Engineer: The binder covers a patch of helices, loops and strand surface on CutA, the divalent-cation tolerance protein from Paracoccaceae. It is a nanobody, and both chains are numbered sequentially.

The target sequence is: MTDDSPIALKVACPDTDIARTIASAAVGAGLAACGNIIPGVESVFQWQGKVERESEVLLWLTTRTSCLDRLVPLIRKHHPYDLPAITWSITGAEPETADWIKQTTR

The starting nanobody is: EVQLVESGGGLVQAGGSLRLSCAASGFTISNSHVYWYRQAPGKEREWVAAILRDGTTIYADSVKGRFTISRDNSKNTVYLQMNSLKPEDTAVYYCNVRENVGPRRAPSYWGQGTQVTVSS

Structure prediction before any mutation:
């Protein structure tokens, strides 16, 4: 069993309202310690053989590995895309930050 | 072309009920996620409830057990039944529809809002 590591989870949202809804739900459920909402994102991606561009909002959630099984379904439930781009990295955290993440998530 | 009209707001005493409607034209609401948001004076707009394309309903914790969202496809309309209303439910309520037109495209449409005022 791997450590219950800090997680930086990223999901692109169509606008601030969706990002706020997801962040509030995740933090309120104790599945994320915080959410950062980053407006002004231009996404470039391949769709149906063409390179497409969209204005999006990036939501960055701080959590830990043991929350992912509950967090990802919660994000999908609130997200209007058929395939929201939900990705994460295992991160380091200085000790007081790691303690805070554990204390604010369940 | 796409139009959403909220209705059913008003003044009600605490403990009372209201039913809000969101009537859609210019698209078929059954293929859409529909969200209710509310905004109280001096506060940011907050999510209240949603009914997803597949019929799944989800609620904010503050309204769970008191509010019920439903959809009538024959009338192209979504409803928010609000029971056991509290003064803190006072807000302008907005209907928001998001069409699903691709894996990363969900165009958004908003109504003009309907005022709900709950007096003690």
């Amino acid at each position: 069993m791997t450590d219950d590591s800090p997680i930086a989870l990223k999901v692109a949202c169509p606008d601030t309202d969706i990002a706020r809804t997801i962040a509030s739900a995740a933090v309120g459920a104790g599945l994320a310690a915080c959410g950062n909402i980053i407006p002004g994102v231009e996404s470039v991606f391949q769709w149906q053989g063409k390179v497409e561009r969209e204005s999006e909002v990036l939501l960055w959630l701080t959590t830990r590995t043991s929350c992912l099984d509950r967090l990802v379904p919660l994000i999908r439930k609130h997200h209007p895309y058929d395939l929201p781009a939900i990705t994460w990295s295992i991160t380091g955290a200085e000790p007081e930050t790691a303690d805070w993440i554990k204390q604010t998530t369940r | 072309e796409v139009q959403l009209v909220e209705s059913g707001g008003g003044l009600v005493q605490a403990g009372g009920s209201l039913r809000l409607s969101c009537a859609a034209s210019g698209f078929t609401i059954s293929n859409s996620h529909v969200y209710w948001y509310r905004q109280a004076p001096g506060k940011e707009r907050e999510w209240v409830a949603a009914i997803l394309r597949d019929g799944t309903t989800i609620y904010a914790d503050s309204v769970k057990g008191r509010f019920t969202i439903s959809r009538d496809n024959s009338k192209n309309t979504v409803y928010l039944q609000m029971n056991s209303l509290k003064p803190e439910d006072t807000a302008v309520y907005y209907c928001n529809v998001r069409e699903n037109v691709g894996p990363r495209r969900a165009p958004s449409y908003w109504g003009q809002g309907t005022q709900v005022t709950v007096s003690s």

Analyst: The structures and binding effects here may be plausible, but all are computed, not measured. Each trial is compared with the baseline, the best design so far. Mutations are always in the binder.

Engineer: The first trial pairs R98I with G102L in CDR3. R98 forms a salt bridge with target D15 and lies against I18 and P80, while G102 only grazes target W47 and D82.

Analyst: The pair is predicted to bind more weakly. No reliable pose emerges, so the new contacts are unknown. Isoleucine cannot supply the salt bridge, but leucine may also disturb the loop.

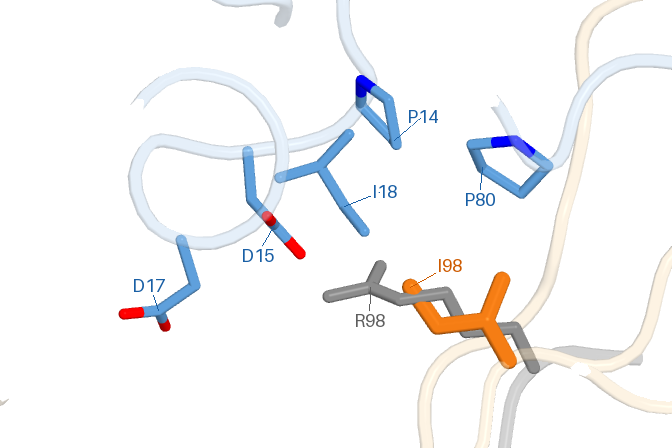
R98I near target D15, I18 and P80, with the old side chain gray, the new one orange and target residues blue. Each close-up shows one of several predicted models, with close polar atoms joined by dashes; the description keeps to bonds found in a majority of the models.

Engineer: What about I58L in CDR2 with R105S in CDR3? I58 rests on target K77 and H78, and R105 pairs with target E54.

Analyst: Predicted binding is weaker, and the placement is uncertain. Serine gives up the charge pairing and leucine branches differently, so either could be responsible.

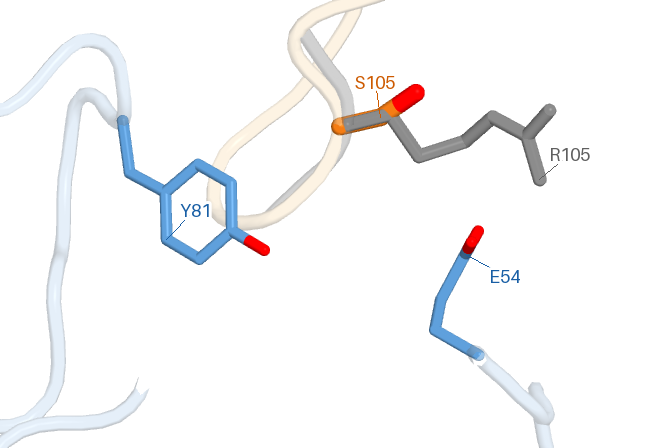
R105S near target E54 and Y81.

Engineer: And R98L alone, replacing the arginine that reaches target D15, I18 and P80?

Analyst: It is predicted to bind more weakly, without a trustworthy pose. This isolates position 98 and suggests that hydrophobic bulk cannot replace a positive charge beside the target's aspartate.

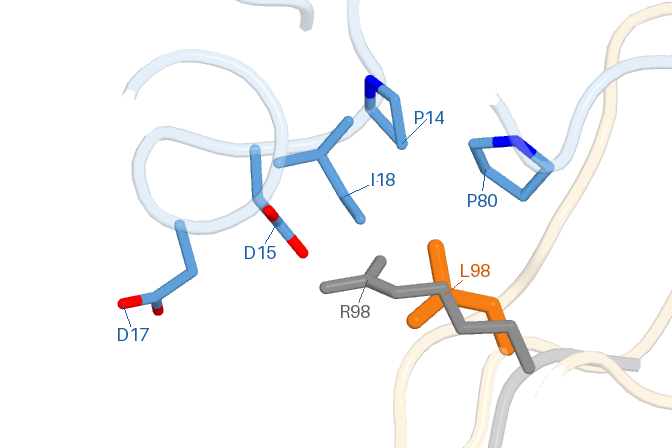
R98L near target D15, I18 and P80.

Engineer: R104T changes a CDR3 arginine that forms a salt bridge with target E56 and leans on Y81.

Analyst: Weaker binding is predicted, though how the variant sits is unresolved. Threonine is short and neutral, and probably cannot reach across that surface.

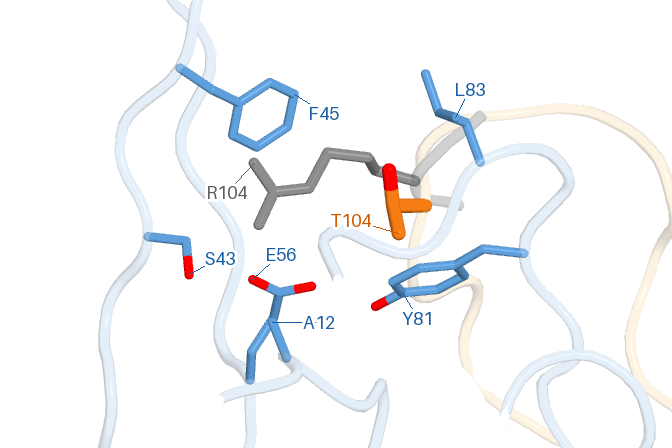
R104T near target F45, E56 and Y81, with the variant laid onto the earlier design's pose.

Engineer: In CDR2, L52 lies against target K77. What does L52P do?

Analyst: It is predicted to bind much more tightly and becomes the baseline. Proline only brushes K77, so contacts don't explain the gain. Leucine may simply fit poorly here.

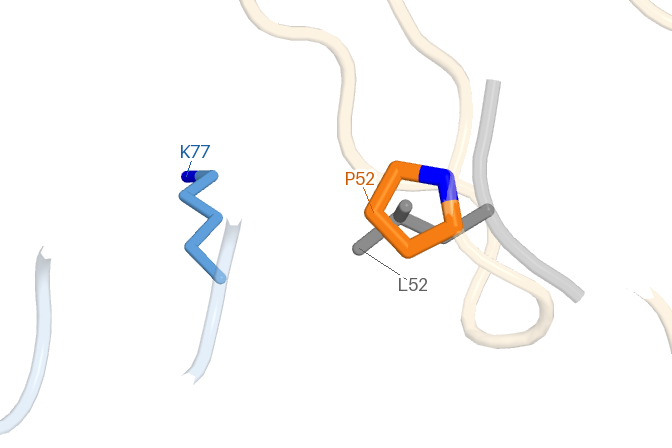
L52P beside target K77.

Engineer: Next is H33W in CDR1. H33 now hydrogen-bonds to the backbone of target H79 and touches H79 and P80.

Analyst: This variant is predicted to bind more weakly. Tryptophan keeps the packing but loses the hydrogen bond, and its larger ring may be awkward so close to the target loop.

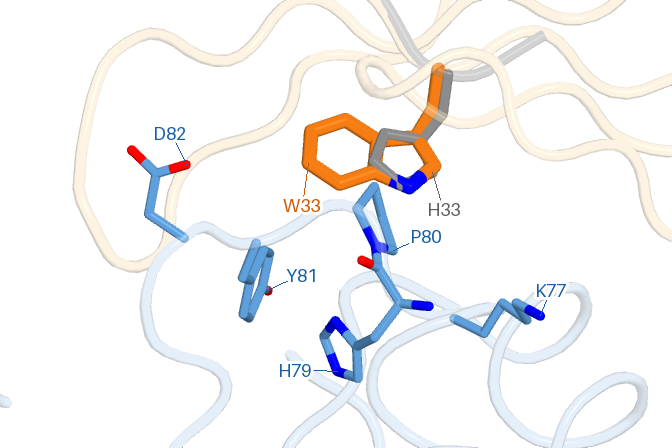
H33W near target H79, P80 and Y81.

Engineer: Suppose H33N replaces that same histidine, together with I58D, where isoleucine rests on target K77 and H78?

Analyst: Together they are predicted to bind more tightly, and both carry forward. N33 only skims target residues 77 to 80, so the old hydrogen bond is dispensable in this combination. D58 touches and hydrogen-bonds to target H78. Binder Y35 gains contact with target T21, binder W47 with S24, and binder Y37 bonds to the D17 backbone. The nanobody may settle better against the helix, though neither mutation can be credited alone.

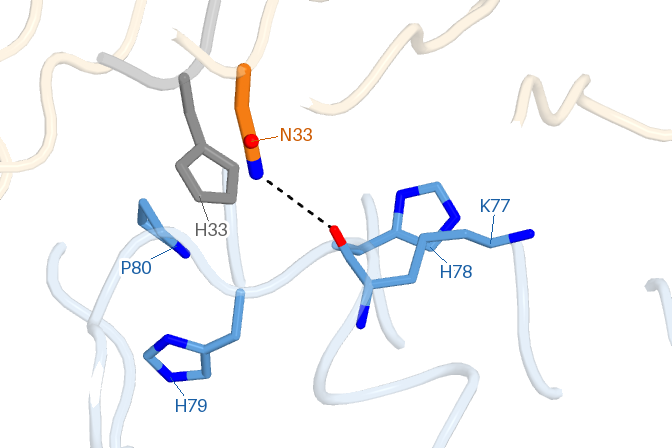
H33N near target K77, H78, H79 and P80.

Engineer: How does R98Y fare? The arginine still pairs with target D15 and contacts I18 and P80.

Analyst: The prediction is weaker binding. Tyrosine keeps that packing, adds target P14 and hydrogen-bonds to D15. However, binder W47 loses target S24 and A25, and binder D61 loses G28. A neutral hydrogen bond seems a poor substitute for the salt bridge.

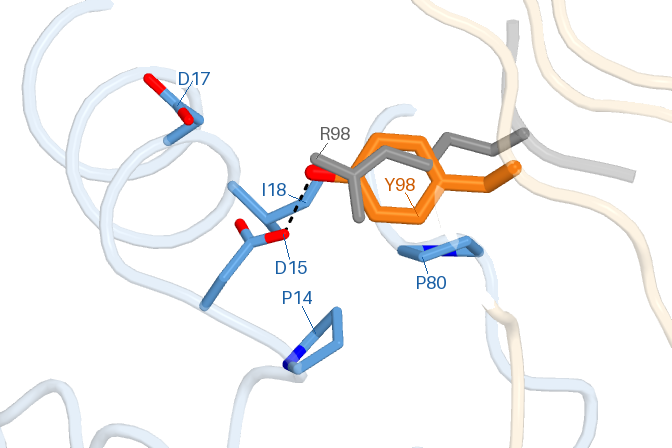
R98Y near target P14, D15, I18 and P80.

Engineer: Now T56H and D58N, both in CDR2. T56 grazes target K77, and D58 touches and hydrogen-bonds to target H78.

Analyst: They are predicted to bind much more weakly. H56 finds no lasting contact, while N58 keeps the aspartate's interactions. Binder W47 leaves target A25, and binder D61 leaves G28. Losing negative charge near the target's lysine and histidine may matter, but H56 could be the cause too.

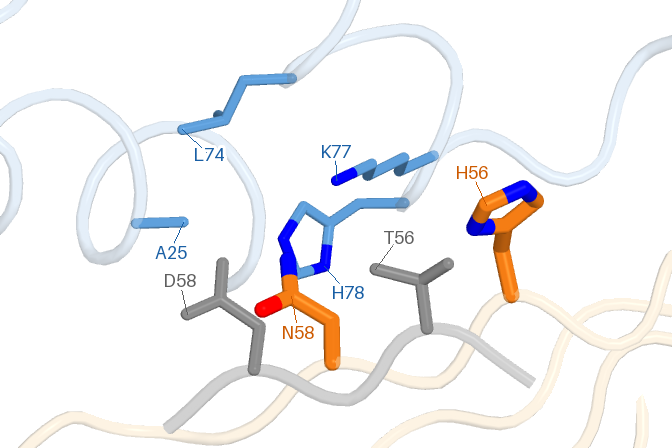
D58N and T56H near target L74, K77 and H78.

Engineer: Y35 in CDR1 sits on target I18 and T21 and hydrogen-bonds to the H78 backbone. What happens with Y35F?

Analyst: It is predicted to bind more weakly. The ring keeps its packing, but the hydrogen bond goes with the hydroxyl, which likely explains the cost.

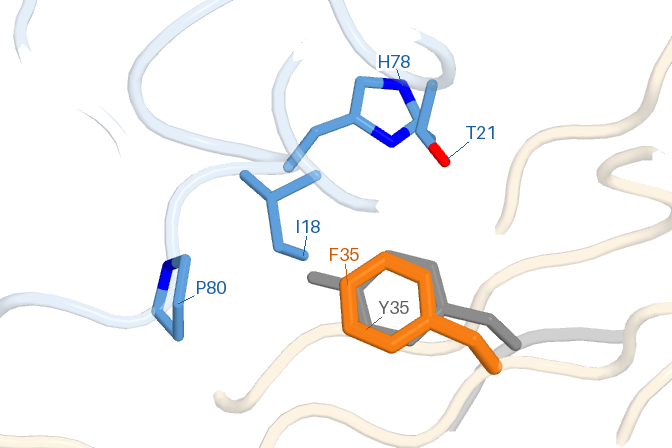
Y35F near target I18, T21 and H78.

Engineer: And Y35R, replacing that same ring and hydroxyl?

Analyst: Much weaker binding is predicted. Arginine keeps the bond to the target H78 backbone but loses I18 and T21. Binder Y37 loses its backbone bond to target D17, and binder W47 leaves S24 and A25, although binder R104 gains a backbone hydrogen bond with target Y81. Position 35 appears to need both ring and donor.

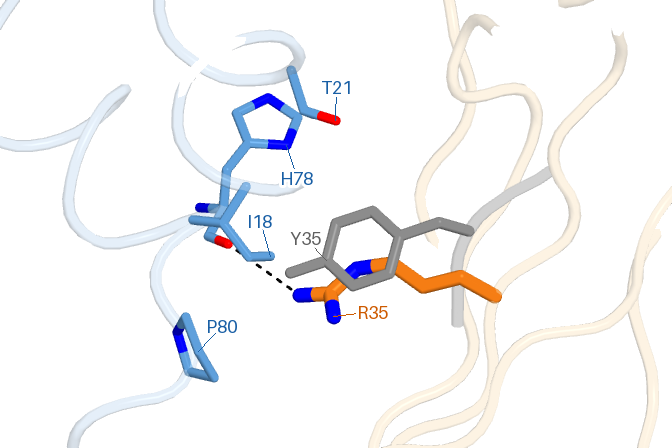
Y35R near target I18, T21 and H78.

Engineer: In CDR3, take N100Y with P103M. N100 hydrogen-bonds to target D82 and the P80 backbone. P103 rests on target W47 and bonds backbone to backbone with D82 and L83.

Analyst: Predicted binding is about the same, so the baseline stands. Y100 bonds to the target H79 backbone and lies along P80, Y81 and D82. M103 keeps target W47 and the D82 bond, but not L83. Gains and losses may cancel.

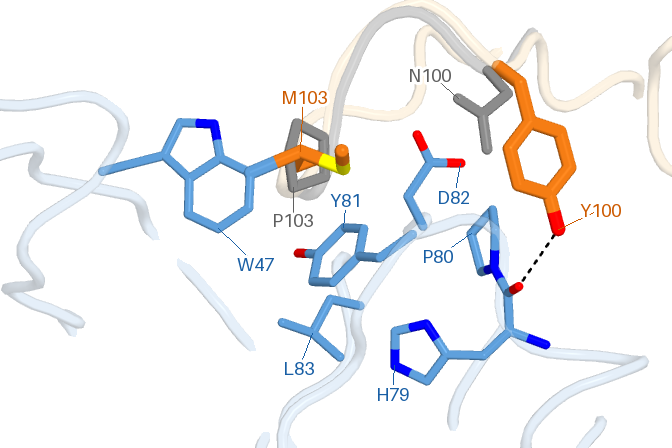
N100Y and P103M near target W47, P80, Y81, D82 and L83.

Engineer: What about P52N with T56F in CDR2? P52 now rests against target K77, which T56 only brushes.

Analyst: This pair is predicted to bind much more tightly and becomes the baseline. N52 hydrogen-bonds to the target K77 backbone, and F56 lies against K77 and H78. A donor for the backbone and a ring over the lysine's hydrocarbon stem plausibly suit this helix end, though their shares are unknown.

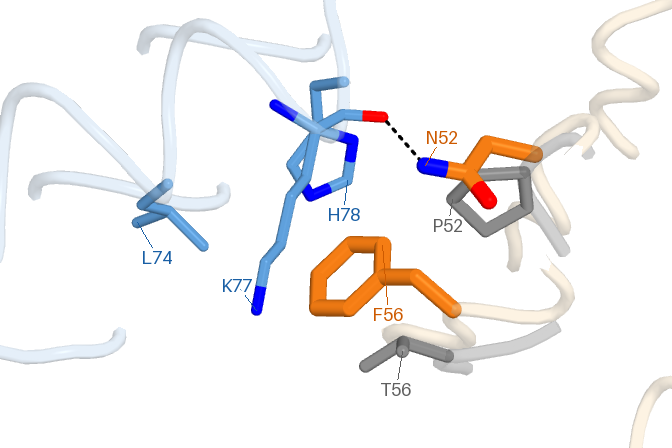
T56F and P52N near target L74, K77 and H78.

Engineer: Consider V34A in CDR1 with N100A. V34 has no lasting target contact, and N100 hydrogen-bonds to target D82.

Analyst: Predicted binding is essentially unchanged, and neither is kept. A34 stays off the target, A100 just grazes target P80 and D82, and binder P103 loses its backbone bond to D82. The asparagine's hydrogen bond seems to add little.

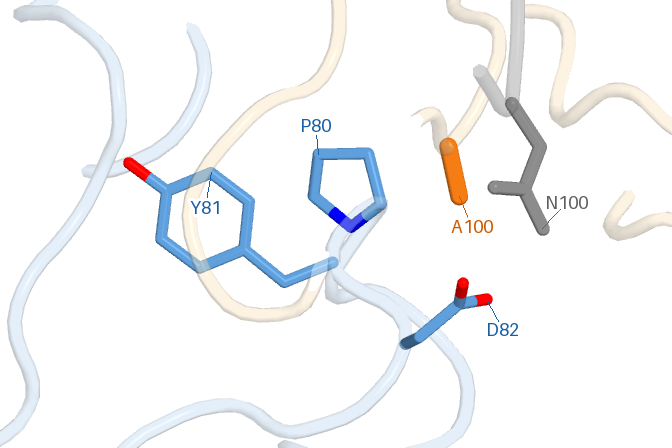
N100A near target P80, Y81 and D82.

Engineer: Then there is D58L with P103Q. D58 touches and hydrogen-bonds to target H78, while P103 contacts target W47 and the D82 and L83 backbone.

Analyst: The variant is predicted to bind much more weakly. L58 touches target H78 without a hydrogen bond, Q103 has no persistent contact, and binder W47 loses target H78. Both sites give something up, so either or both may explain the drop.

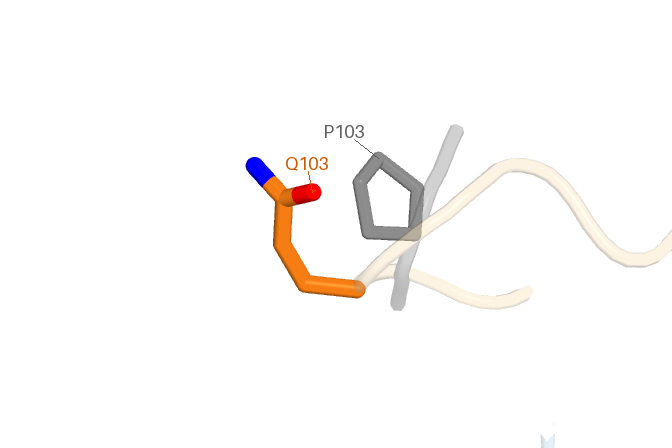
P103Q, with the old binder laid onto the new pose and no target residue close enough to be drawn.

Engineer: How about P103V with R104Y? P103 holds those same contacts, and R104 now lies against target F45 and Y81.

Analyst: Predicted binding is much weaker, with no dependable pose. Changing these neighbours together may reshape the CDR3 tip, but that is a guess.

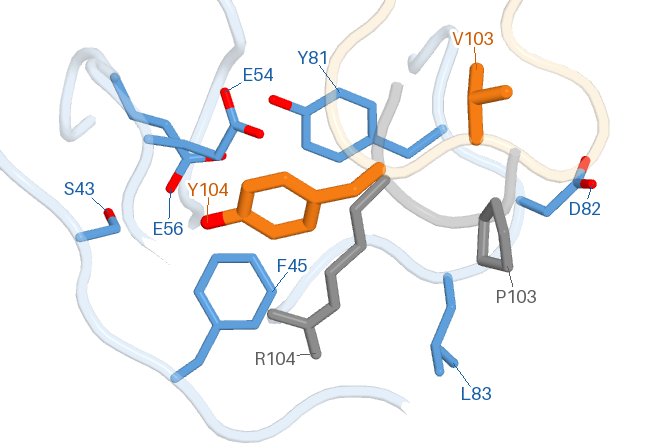
R104Y and P103V near target F45, Y81, D82 and L83, with the variant laid onto the earlier design's pose.

Engineer: Which design is best overall?

Analyst: The one carrying H33N, L52N, T56F and I58D relative to the start. It is predicted to bind much more tightly than the starting nanobody, with a confidently modelled interface.

Its sequence is: EVQLVESGGGLVQAGGSLRLSCAASGFTISNSNVYWYRQAPGKEREWVAAINRDGFTDYADSVKGRFTISRDNSKNTVYLQMNSLKPEDTAVYYCNVRENVGPRRAPSYWGQGTQVTVSS

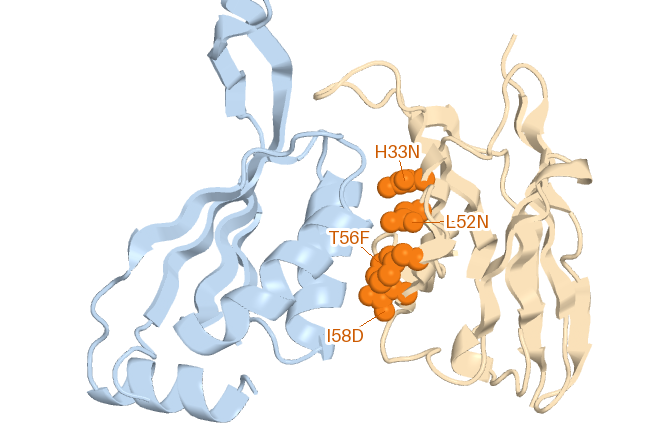
The final complex, with the target pale blue, the binder pale orange and side chains that differ from the start as orange spheres.

Engineer: So what does this target want from a binder?

Analyst: The predictions favor positive charge facing its acidic residues, especially binder R98 at target D15. Binder R45 and R53 also pair with target D17 and D82, and binder E44 with target R20, though these are untested. Along the target helix from D17 to A25 lie the binder's aromatic Y35, Y37 and W47, with Y35 apparently needing both ring and hydroxyl.

Around target K77 and H78, the favored binder combination is a small hydrogen-bond donor at 52, an aromatic ring at 56 and aspartate at 58, with asparagine at 33 nearby. These come from paired mutations, so their individual value is uncertain. In CDR3, the predictions favor keeping R104 against target F45 and Y81. P103 suits the target's W47 and loop backbone, though methionine is tolerated alongside Y100, and position 100 looks permissive.

They argue against neutral replacements for binder R98, tryptophan at 33, phenylalanine or arginine at 35, and threonine at 104. Removing D58 or R105 also looks risky, although each is only tested alongside another mutation.